# Substitutions in a nanobody against tRNA(adenine(34)) deaminase

Target, tRNA(adenine(34)) deaminase from Desulfobacterales: MQQHDRDEAFMGAALGQAEKALEAGEFPVGCVIAAHPEIVASGGRRASSGPAANEIDHAEITALKRLYESRYPGSRRELTMYVTMEPCLMCYGAALIAGIGRIVYAYEDVMGGGTACRLEVLAPLYKNAEIRIIPHVLREQSLALFCRFFSDPQNTYLQGTLLAEYTLCQK

Starting nanobody, numbered sequentially rather than by an antibody scheme: QLQLVESGGGLVQAGGSLRLSCTASGSSNYMGWFRQGPGKEREFVAYILRILLITYYADSVKGRFTISRDNAKNTLYLQMNSLKSEDTAVYYCAALSEYRGRSSLVWGKGTRVTVSS

In silico complex, binder last:
Amino acid sequence: MQQHDRDEAFMGAALGQAEKALEAGEFPVGCVIAAHPEIVASGGRRASSGPAANEIDHAEITALKRLYESRYPGSRRELTMYVTMEPCLMCYGAALIAGIGRIVYAYEDVMGGGTACRLEVLAPLYKNAEIRIIPHVLREQSLALFCRFFSDPQNTYLQGTLLAEYTLCQK
Amino acid sequence: QLQLVESGGGLVQAGGSLRLSCTASGSSNYMGWFRQGPGKEREFVAYILRILLITYYADSVKGRFTISRDNAKNTLYLQMNSLKSEDTAVYYCAALSEYRGRSSLVWGKGTRVTVSS
């Protein structure tokens, strides 16, 4: 299977996690970490609303925690992290520290995306990181989930932000 | 663990049609079809999401194949029209499964489709 087809198939699985998050009233971000042909870890956005809400329980963080818990025996450099929204700076840093070799994302986060961070001006841990970023795989499919989320008045997370306006202007 | 059972494969003439089914032992937000032709690696065919029913197709099957699902029956379908000899393969159902806090892509045993010229 060509790399492009693999990326589309695994991004589909990340979208499944995002849809599960949407179904639960959460911000619809999903993440899978794969070593073709297997998914070794996954996660969806949690705690985006409610009394226990926080800005740490991103889909990528859950997936990375589960990757560590799985005790994956191979090189983490051979892993690809598929995520339905561009990782924020926190999650990008977590992926770098974990040694993830590739990040593939669907929908750009114009407000909080972190993948444009210039690693070459940072300390050696980041400056010397070898990571590839592949943007906009199944972008329109991910956009549909965010449009559904922001169009629902019951969903208050990030309403009125740059991201919400940017997303809804693309319908 | 989620179990998947494919059915509906067989021999069909080029230009013909065939409908595959996959029954799952539980629900999944991501279900899809993959195929493996003789001497080839397994390749993606199509997927469908559970709630919004968003679909995506490999370029090689767009316009000829239609994926659908019946959530009440936990059943996935693939309608294959205008079949070509290149569609000859073992077709595998796949689903994202969560089991004991772990997520994995689970596969059926496959169903064989042979397209004769």

All structures and outcomes here were predicted by computer, and none was measured experimentally.

1. As for L49->H and I51->H, in the binder's CDR2 loop, the mutant ended up with far worse predicted binding than the starting design, which remained the incumbent. Binder L49 had rested against target L15, and I51 against target E19 and E23. The mutant could not be placed reliably. Polar histidines may have replaced these aliphatic side chains poorly, but neither was tested alone.

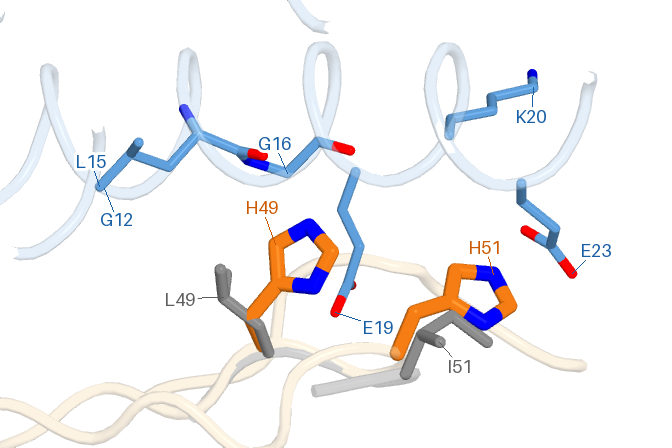
L49->H and I51->H overlaid on the earlier pose, with old side chains gray, new ones orange, and target residues including L15, E19 and E23 blue. These views use one predicted model apiece and draw its polar contacts as dashes; the text goes by what most predictions agree on, which may be fewer bonds.

2. The I51->Y mutant was predicted to bind about as strongly as the incumbent and was not kept. Tyrosine preserved the backbone hydrogen bond to target E19 and the packing against E19 and E23, so a ring evidently fitted. Nearby, binder N29 lost its hydrogen bond to target E19, and binder R50 its salt bridge to target E23.

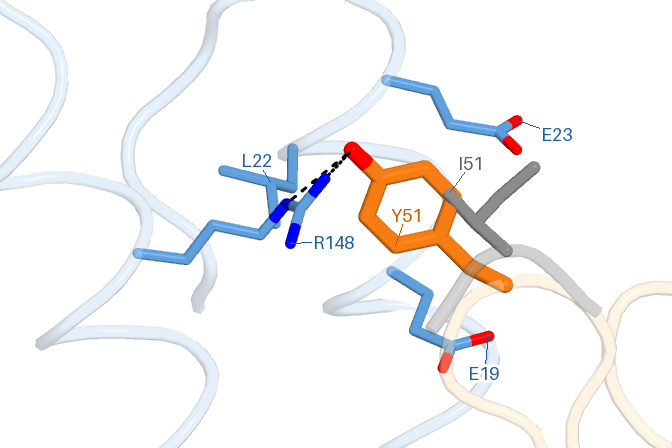
I51->Y beside target E19, L22, E23 and R148.

3. With R50->Y, G101->Y and L105->F, modelled binding suffered badly. Binder R50 had offered target E19 a backbone hydrogen bond and target E23 a salt bridge, whereas tyrosine only grazed E19. In CDR3, Y101 gained a backbone hydrogen bond to target R66, and F105 lay against target I39 as leucine had. Loosening the hold on the two glutamates was a plausible cause, though not an isolated one.

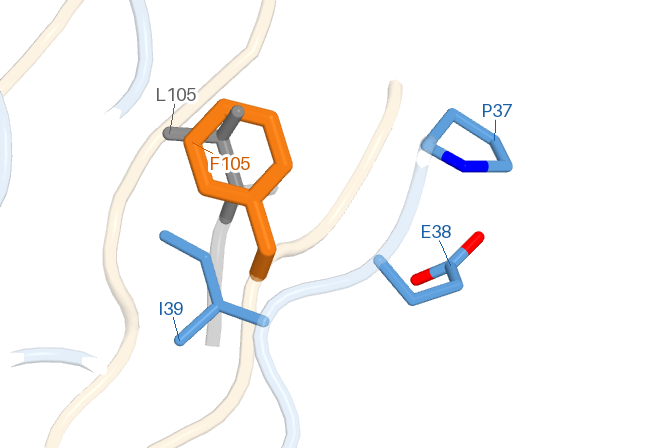
L105->F beside target P37, E38 and I39.

4. Bearing L53->F, L96->N and E98->D, the binder was computed to bind much less strongly. Binder L53 had hardly reached target E19, but L96 had packed against target Q17, and E98 had bonded to target Q17 and K20. No dependable pose emerged. Making position 96 polar or shortening the acid at 98 could each have unsettled CDR3.

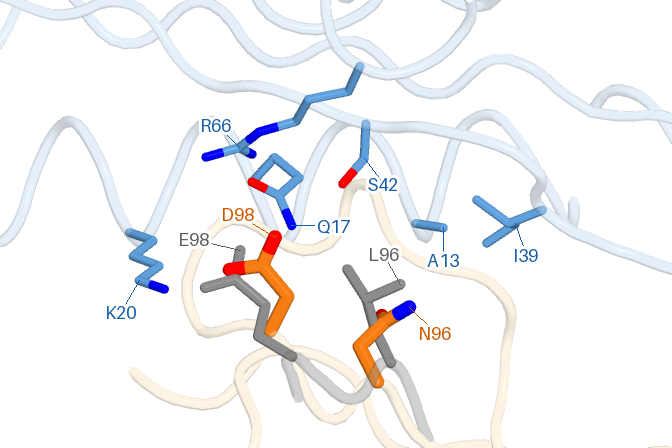
L96->N and E98->D overlaid on the earlier pose, near target Q17, K20, I39 and R66.

5. There was reason to expect that I51->R made binding weaker. Arginine kept isoleucine's contacts and added a salt bridge to target E23, but binder N29 lost its hydrogen bond to target E19, and binder L52 left target L145. The new charge pair apparently did not repay the disturbance around it.

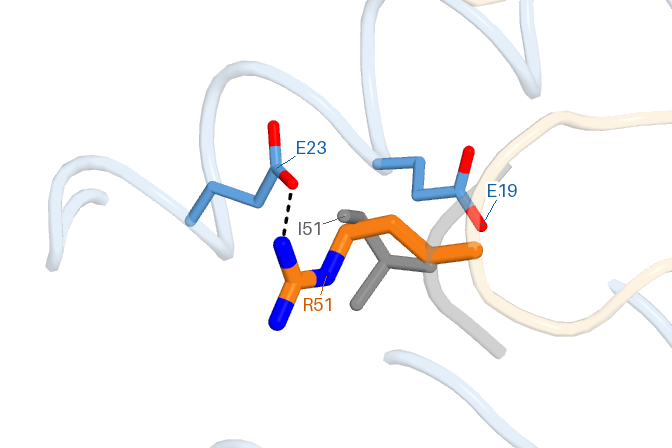
I51->R beside target E19 and E23.

6. As for I51->Y, I54->F and R102->K, the binder ended up binding better in the prediction and became the incumbent. Y51 retained isoleucine's contacts, the larger F54 reached target A144 as well as Q141, and position 102 stayed without a lasting contact. Binder R42 and W107 also picked up target H36 and P37, respectively. Since I51->Y alone had been neutral, broader packing by F54 was a reasonable but unproven explanation.

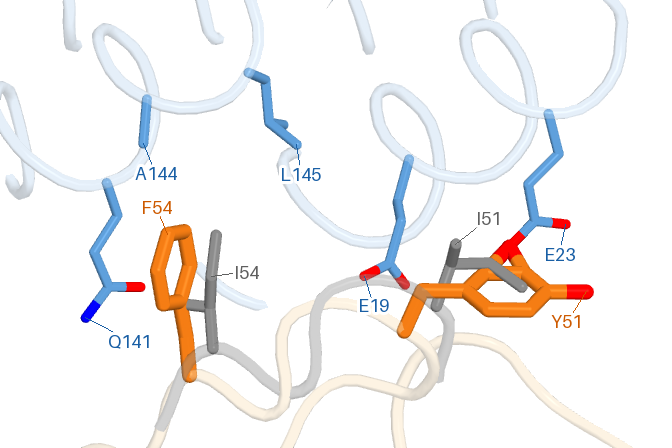
I51->Y and I54->F with target E19, E23, Q141, A144 and L145.

7. The L96->G mutant was expected to bind far less strongly. Binder L96 had lain against target Q17 and I39, and without it no trustworthy pose was found. Glycine presumably left a gap there and may also have made CDR3 too flexible.

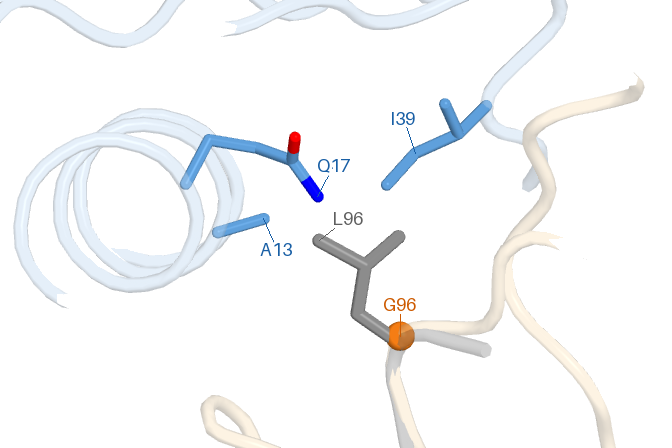
L96->G near target A13, Q17 and I39.

8. On the matter of S97->G and R100->E, predicted binding improved, and both were carried forward. Neither CDR3 position touched the target steadily before or after, so direct contacts did not explain the gain. Elsewhere, binder Y47 gained a hydrogen bond to the backbone of target E8, binder Y56 lost its bond to that residue, and binder Y51 shifted from target E23 toward L145. Altered loop shape or charge may have contributed.

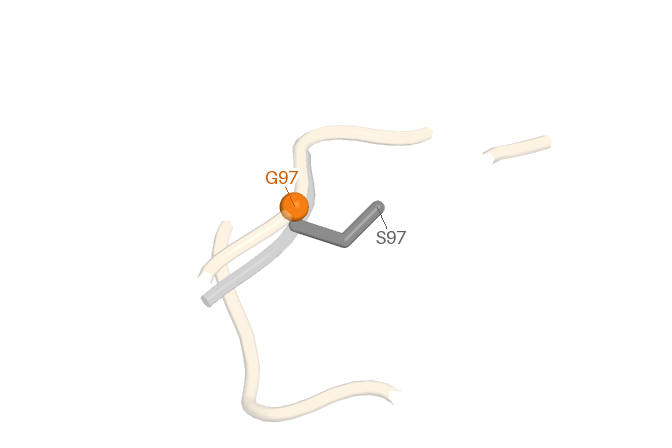
S97->G, with no target residue near enough to draw.

9. Bearing Y51->E and L96->Q, the binder was modelled as binding much less strongly. Y51 had touched target E19, L22, L145 and R148, hydrogen bonding to R148. Glutamate gave up the last three and brought a negative charge close to target E23. Q96 added hydrogen bonds to the target backbone at A13 and Q17. Repulsion, lost packing and the removal of leucine were all possible causes.

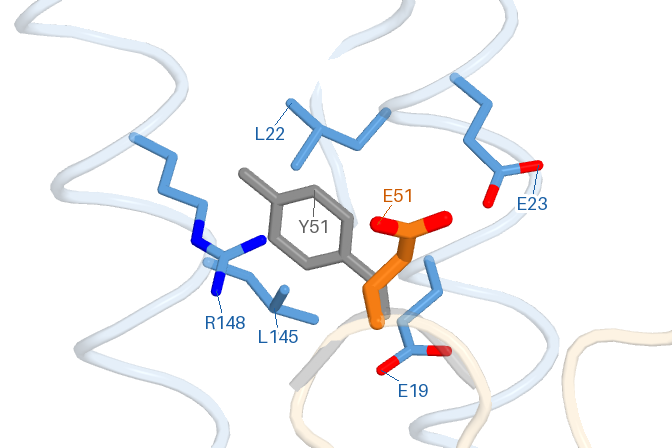
Y51->E among target E19, L22, E23, L145 and R148.

10. There was reason to expect that N29->Y and Y30->T, in CDR1, made binding far weaker. Binder N29 had hydrogen bonded to target E19 and E23, while Y30 had covered target G12 and A13 and bonded to the backbone of A9. The mutant had no reliable placement. A ring may have crowded position 29, or threonine may have been too short at 30.

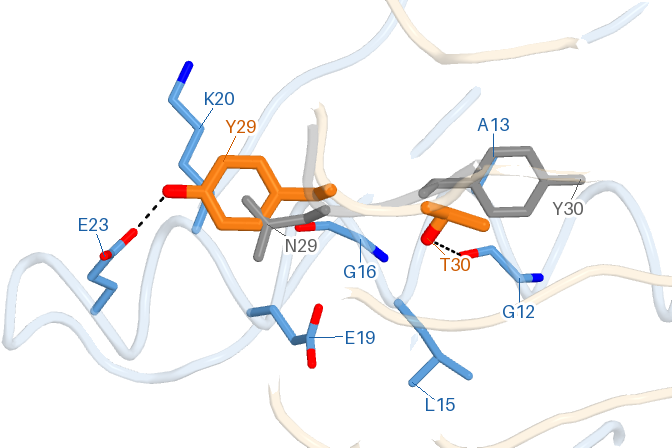
N29->Y and Y30->T near target G12, A13, G16, E19 and K20.

11. As for Y47->T, at the start of CDR2, the binder ended up with much worse computed binding. Tyrosine had lain over target A9 and G12 and hydrogen bonded to the backbone of E8, whereas threonine made no lasting contact. Such small residues leave a helix surface low and flat, and reaching it probably required a long side chain.

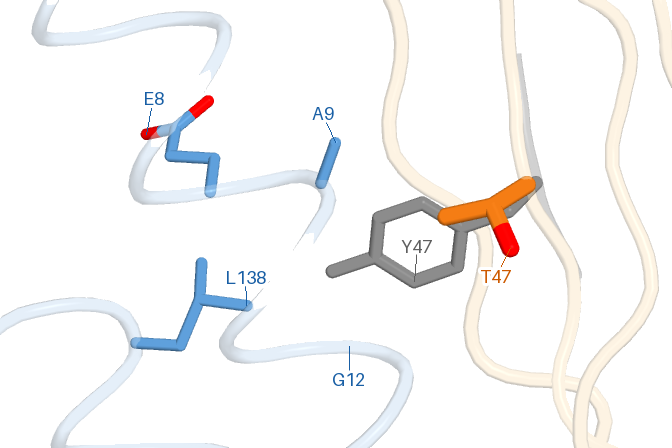
Y47->T with target E8, A9, G12 and L138.

12. The mutant with L52->F and S104->Y was predicted to bind about as strongly as the incumbent and was set aside. L52 had packed against target Q141 and L145, while phenylalanine spread across target E19, L22, A144, L145 and R148. Position 104 merely brushed target I39 either way. Losses elsewhere, including binder Y47's bond to target E8, may have offset the wider packing.

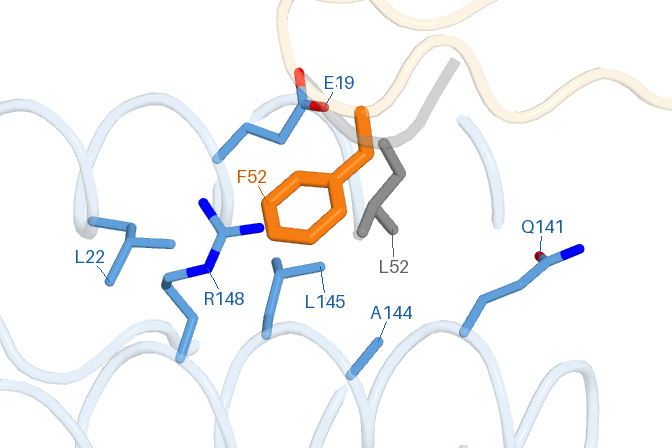
L52->F among target E19, L22, Q141, A144, L145 and R148.

13. On the matter of F54->Y, modelled binding was essentially unaffected, and phenylalanine stayed. Both rings rested against target L138 and Q141. The added hydroxyl found no hydrogen bond on the target, which suggested that it had little to offer here.

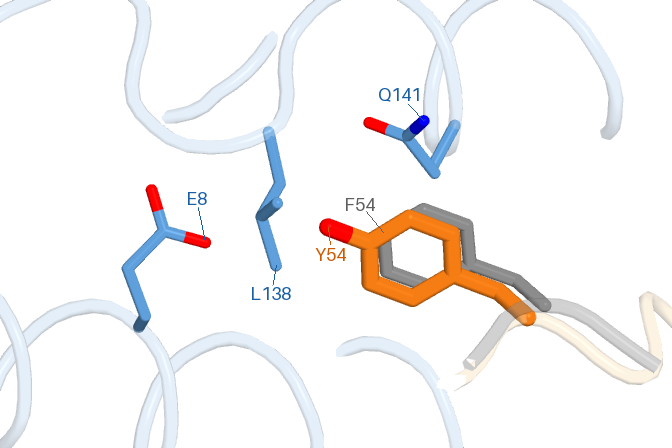
F54->Y beside target E8, L138 and Q141.

14. Bearing the N29->D substitution, the binder was predicted to bind more strongly and became the incumbent. Aspartate gave up asparagine's hydrogen bonds to target E19 and E23, kept the packing against G16 and K20, and formed a salt bridge with K20. Matching that lysine's charge without adding bulk probably helped. Binder Y47 also gained a hydrogen bond to target Q141 while losing the one to E8.

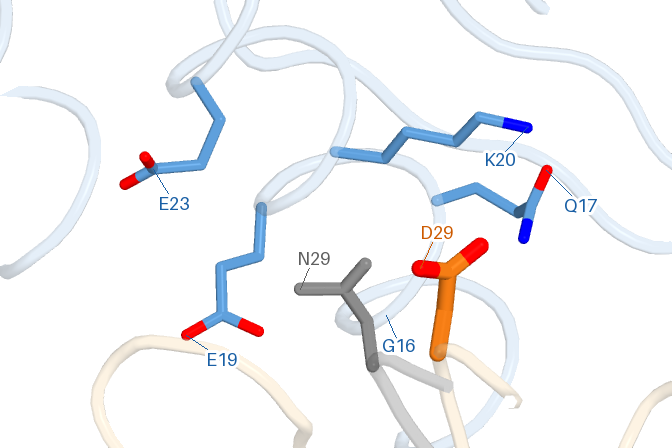
N29->D with target G16, E19, K20 and E23.

15. There was reason to expect that L53->R, F54->I and L96->F made binding far weaker. Binder position 53 still only skimmed target E19, and I54 lost the ring's contact with target A144. F96 left target Q17 for A9, F10 and A13 while keeping I39, and binder Y30 lost its bond to the A9 backbone. The ring at 96 may have disturbed its neighbours, though this mutant could not separate the three effects.

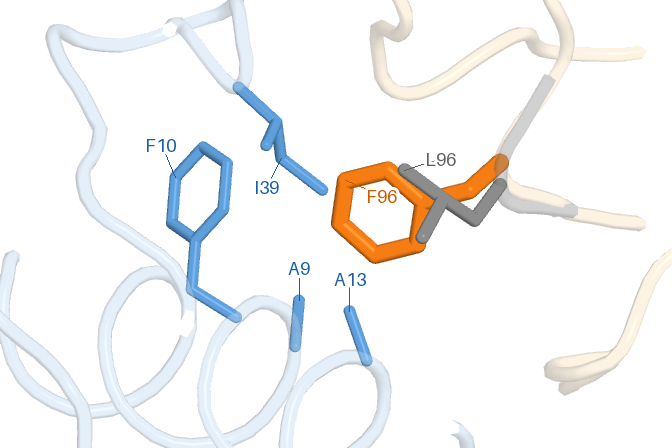
L96->F with target A9, F10, A13 and I39, the old binder overlaid on the new pose.

16. As for Y30->N, the binder ended up binding far worse in the model, with no credible pose. Asparagine can form hydrogen bonds, but it probably lacked both the reach to the backbone of target A9 and the broad face that had covered G12 and A13. Losing this tyrosine might therefore have been enough to explain mutant 10.

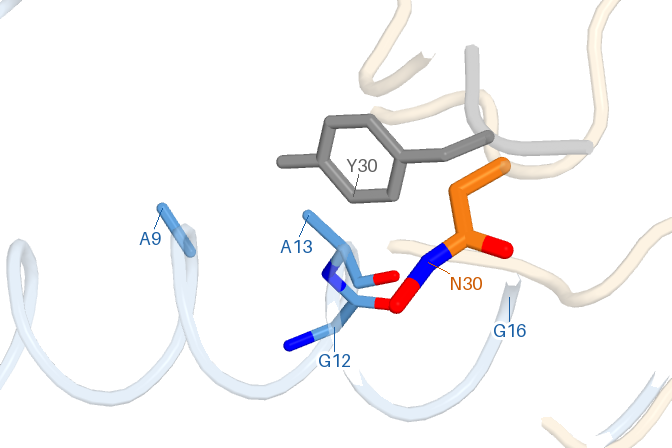
Y30->N near target A9, G12, A13 and G16.

17. The L96->Y mutant was expected to bind much less strongly. Leucine had sat against target Q17 and I39. Tyrosine instead met target I39, A41 and S42 and hydrogen bonded to the S42 backbone, with the binder in a different pose. That shift suggested that the ring did not fit the original arrangement.

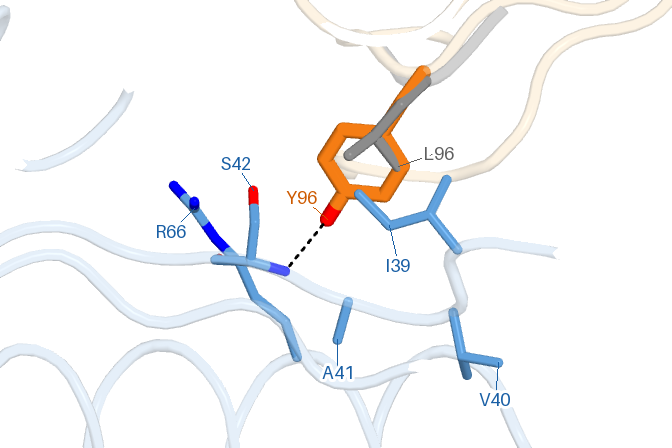
L96->Y with target I39, A41 and S42, the old binder overlaid on the new pose.

18. With L96->F alone, computed binding suffered heavily. Phenylalanine kept target Q17 and I39 and added A13, V32 and S42, yet binder Y47 and T55 lost their hydrogen bonds to target Q141. Extra bulk here seemed to cost contacts elsewhere, and it could have accounted for the outcome of mutant 15.

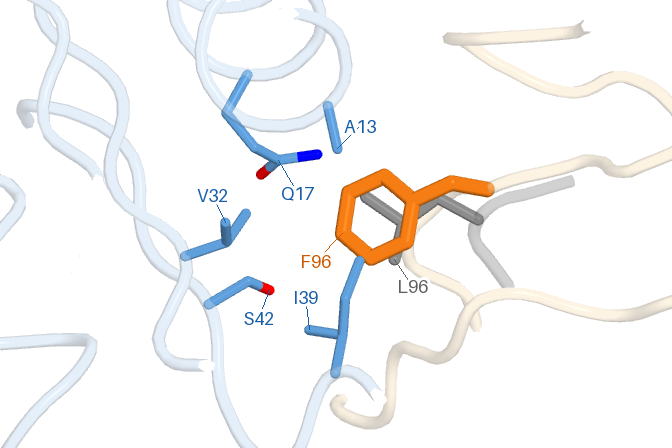
L96->F among target A13, Q17, V32, I39 and S42.

The best design overall was mutant 14, which carried N29->D, I51->Y, I54->F, S97->G, R100->E and R102->K. It was predicted to bind far better than the starting design, with a confidently modelled interface.

Final sequence: QLQLVESGGGLVQAGGSLRLSCTASGSSDYMGWFRQGPGKEREFVAYILRYLLFTYYADSVKGRFTISRDNAKNTLYLQMNSLKSEDTAVYYCAALGEYEGKSSLVWGKGTRVTVSS

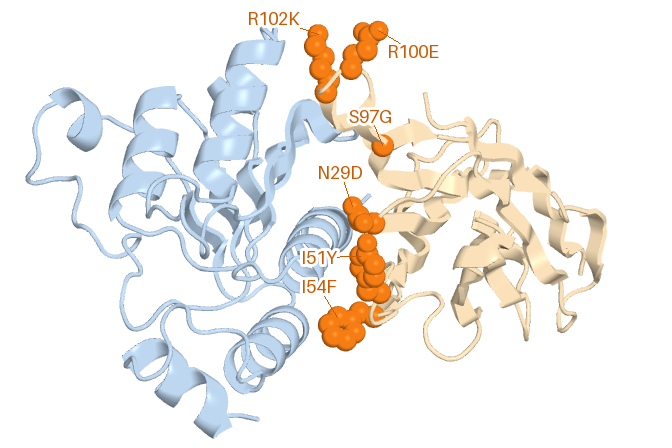
The final complex, with the target pale blue, the binder pale orange, and side chains that differ from the start as orange spheres.

The predictions favored tyrosines at binder positions 30 and 47, lying over the small residues around target G12, and leucine at 96, against target Q17 and I39. Shortening either tyrosine was very costly, as was glycine or an aromatic ring at 96. Polar residues at 96 also fared badly, though only tested alongside other substitutions. Position 29 did best as a small acid facing target K20.

In CDR2, the favored design held target E19 through the backbone of binder residues 50 to 52, with leucine at 49 against target L15. Position 51 accepted isoleucine or tyrosine, while every mutant with histidine, arginine or glutamate there lost ground. Phenylalanine and tyrosine served similarly at 54, beside target Q141. Binder G97 and E100 were favored as a pair without steady target contact. Overall, the predictions argued against adding bulk or charge where it displaced existing contacts, even when the new side chain made more of its own.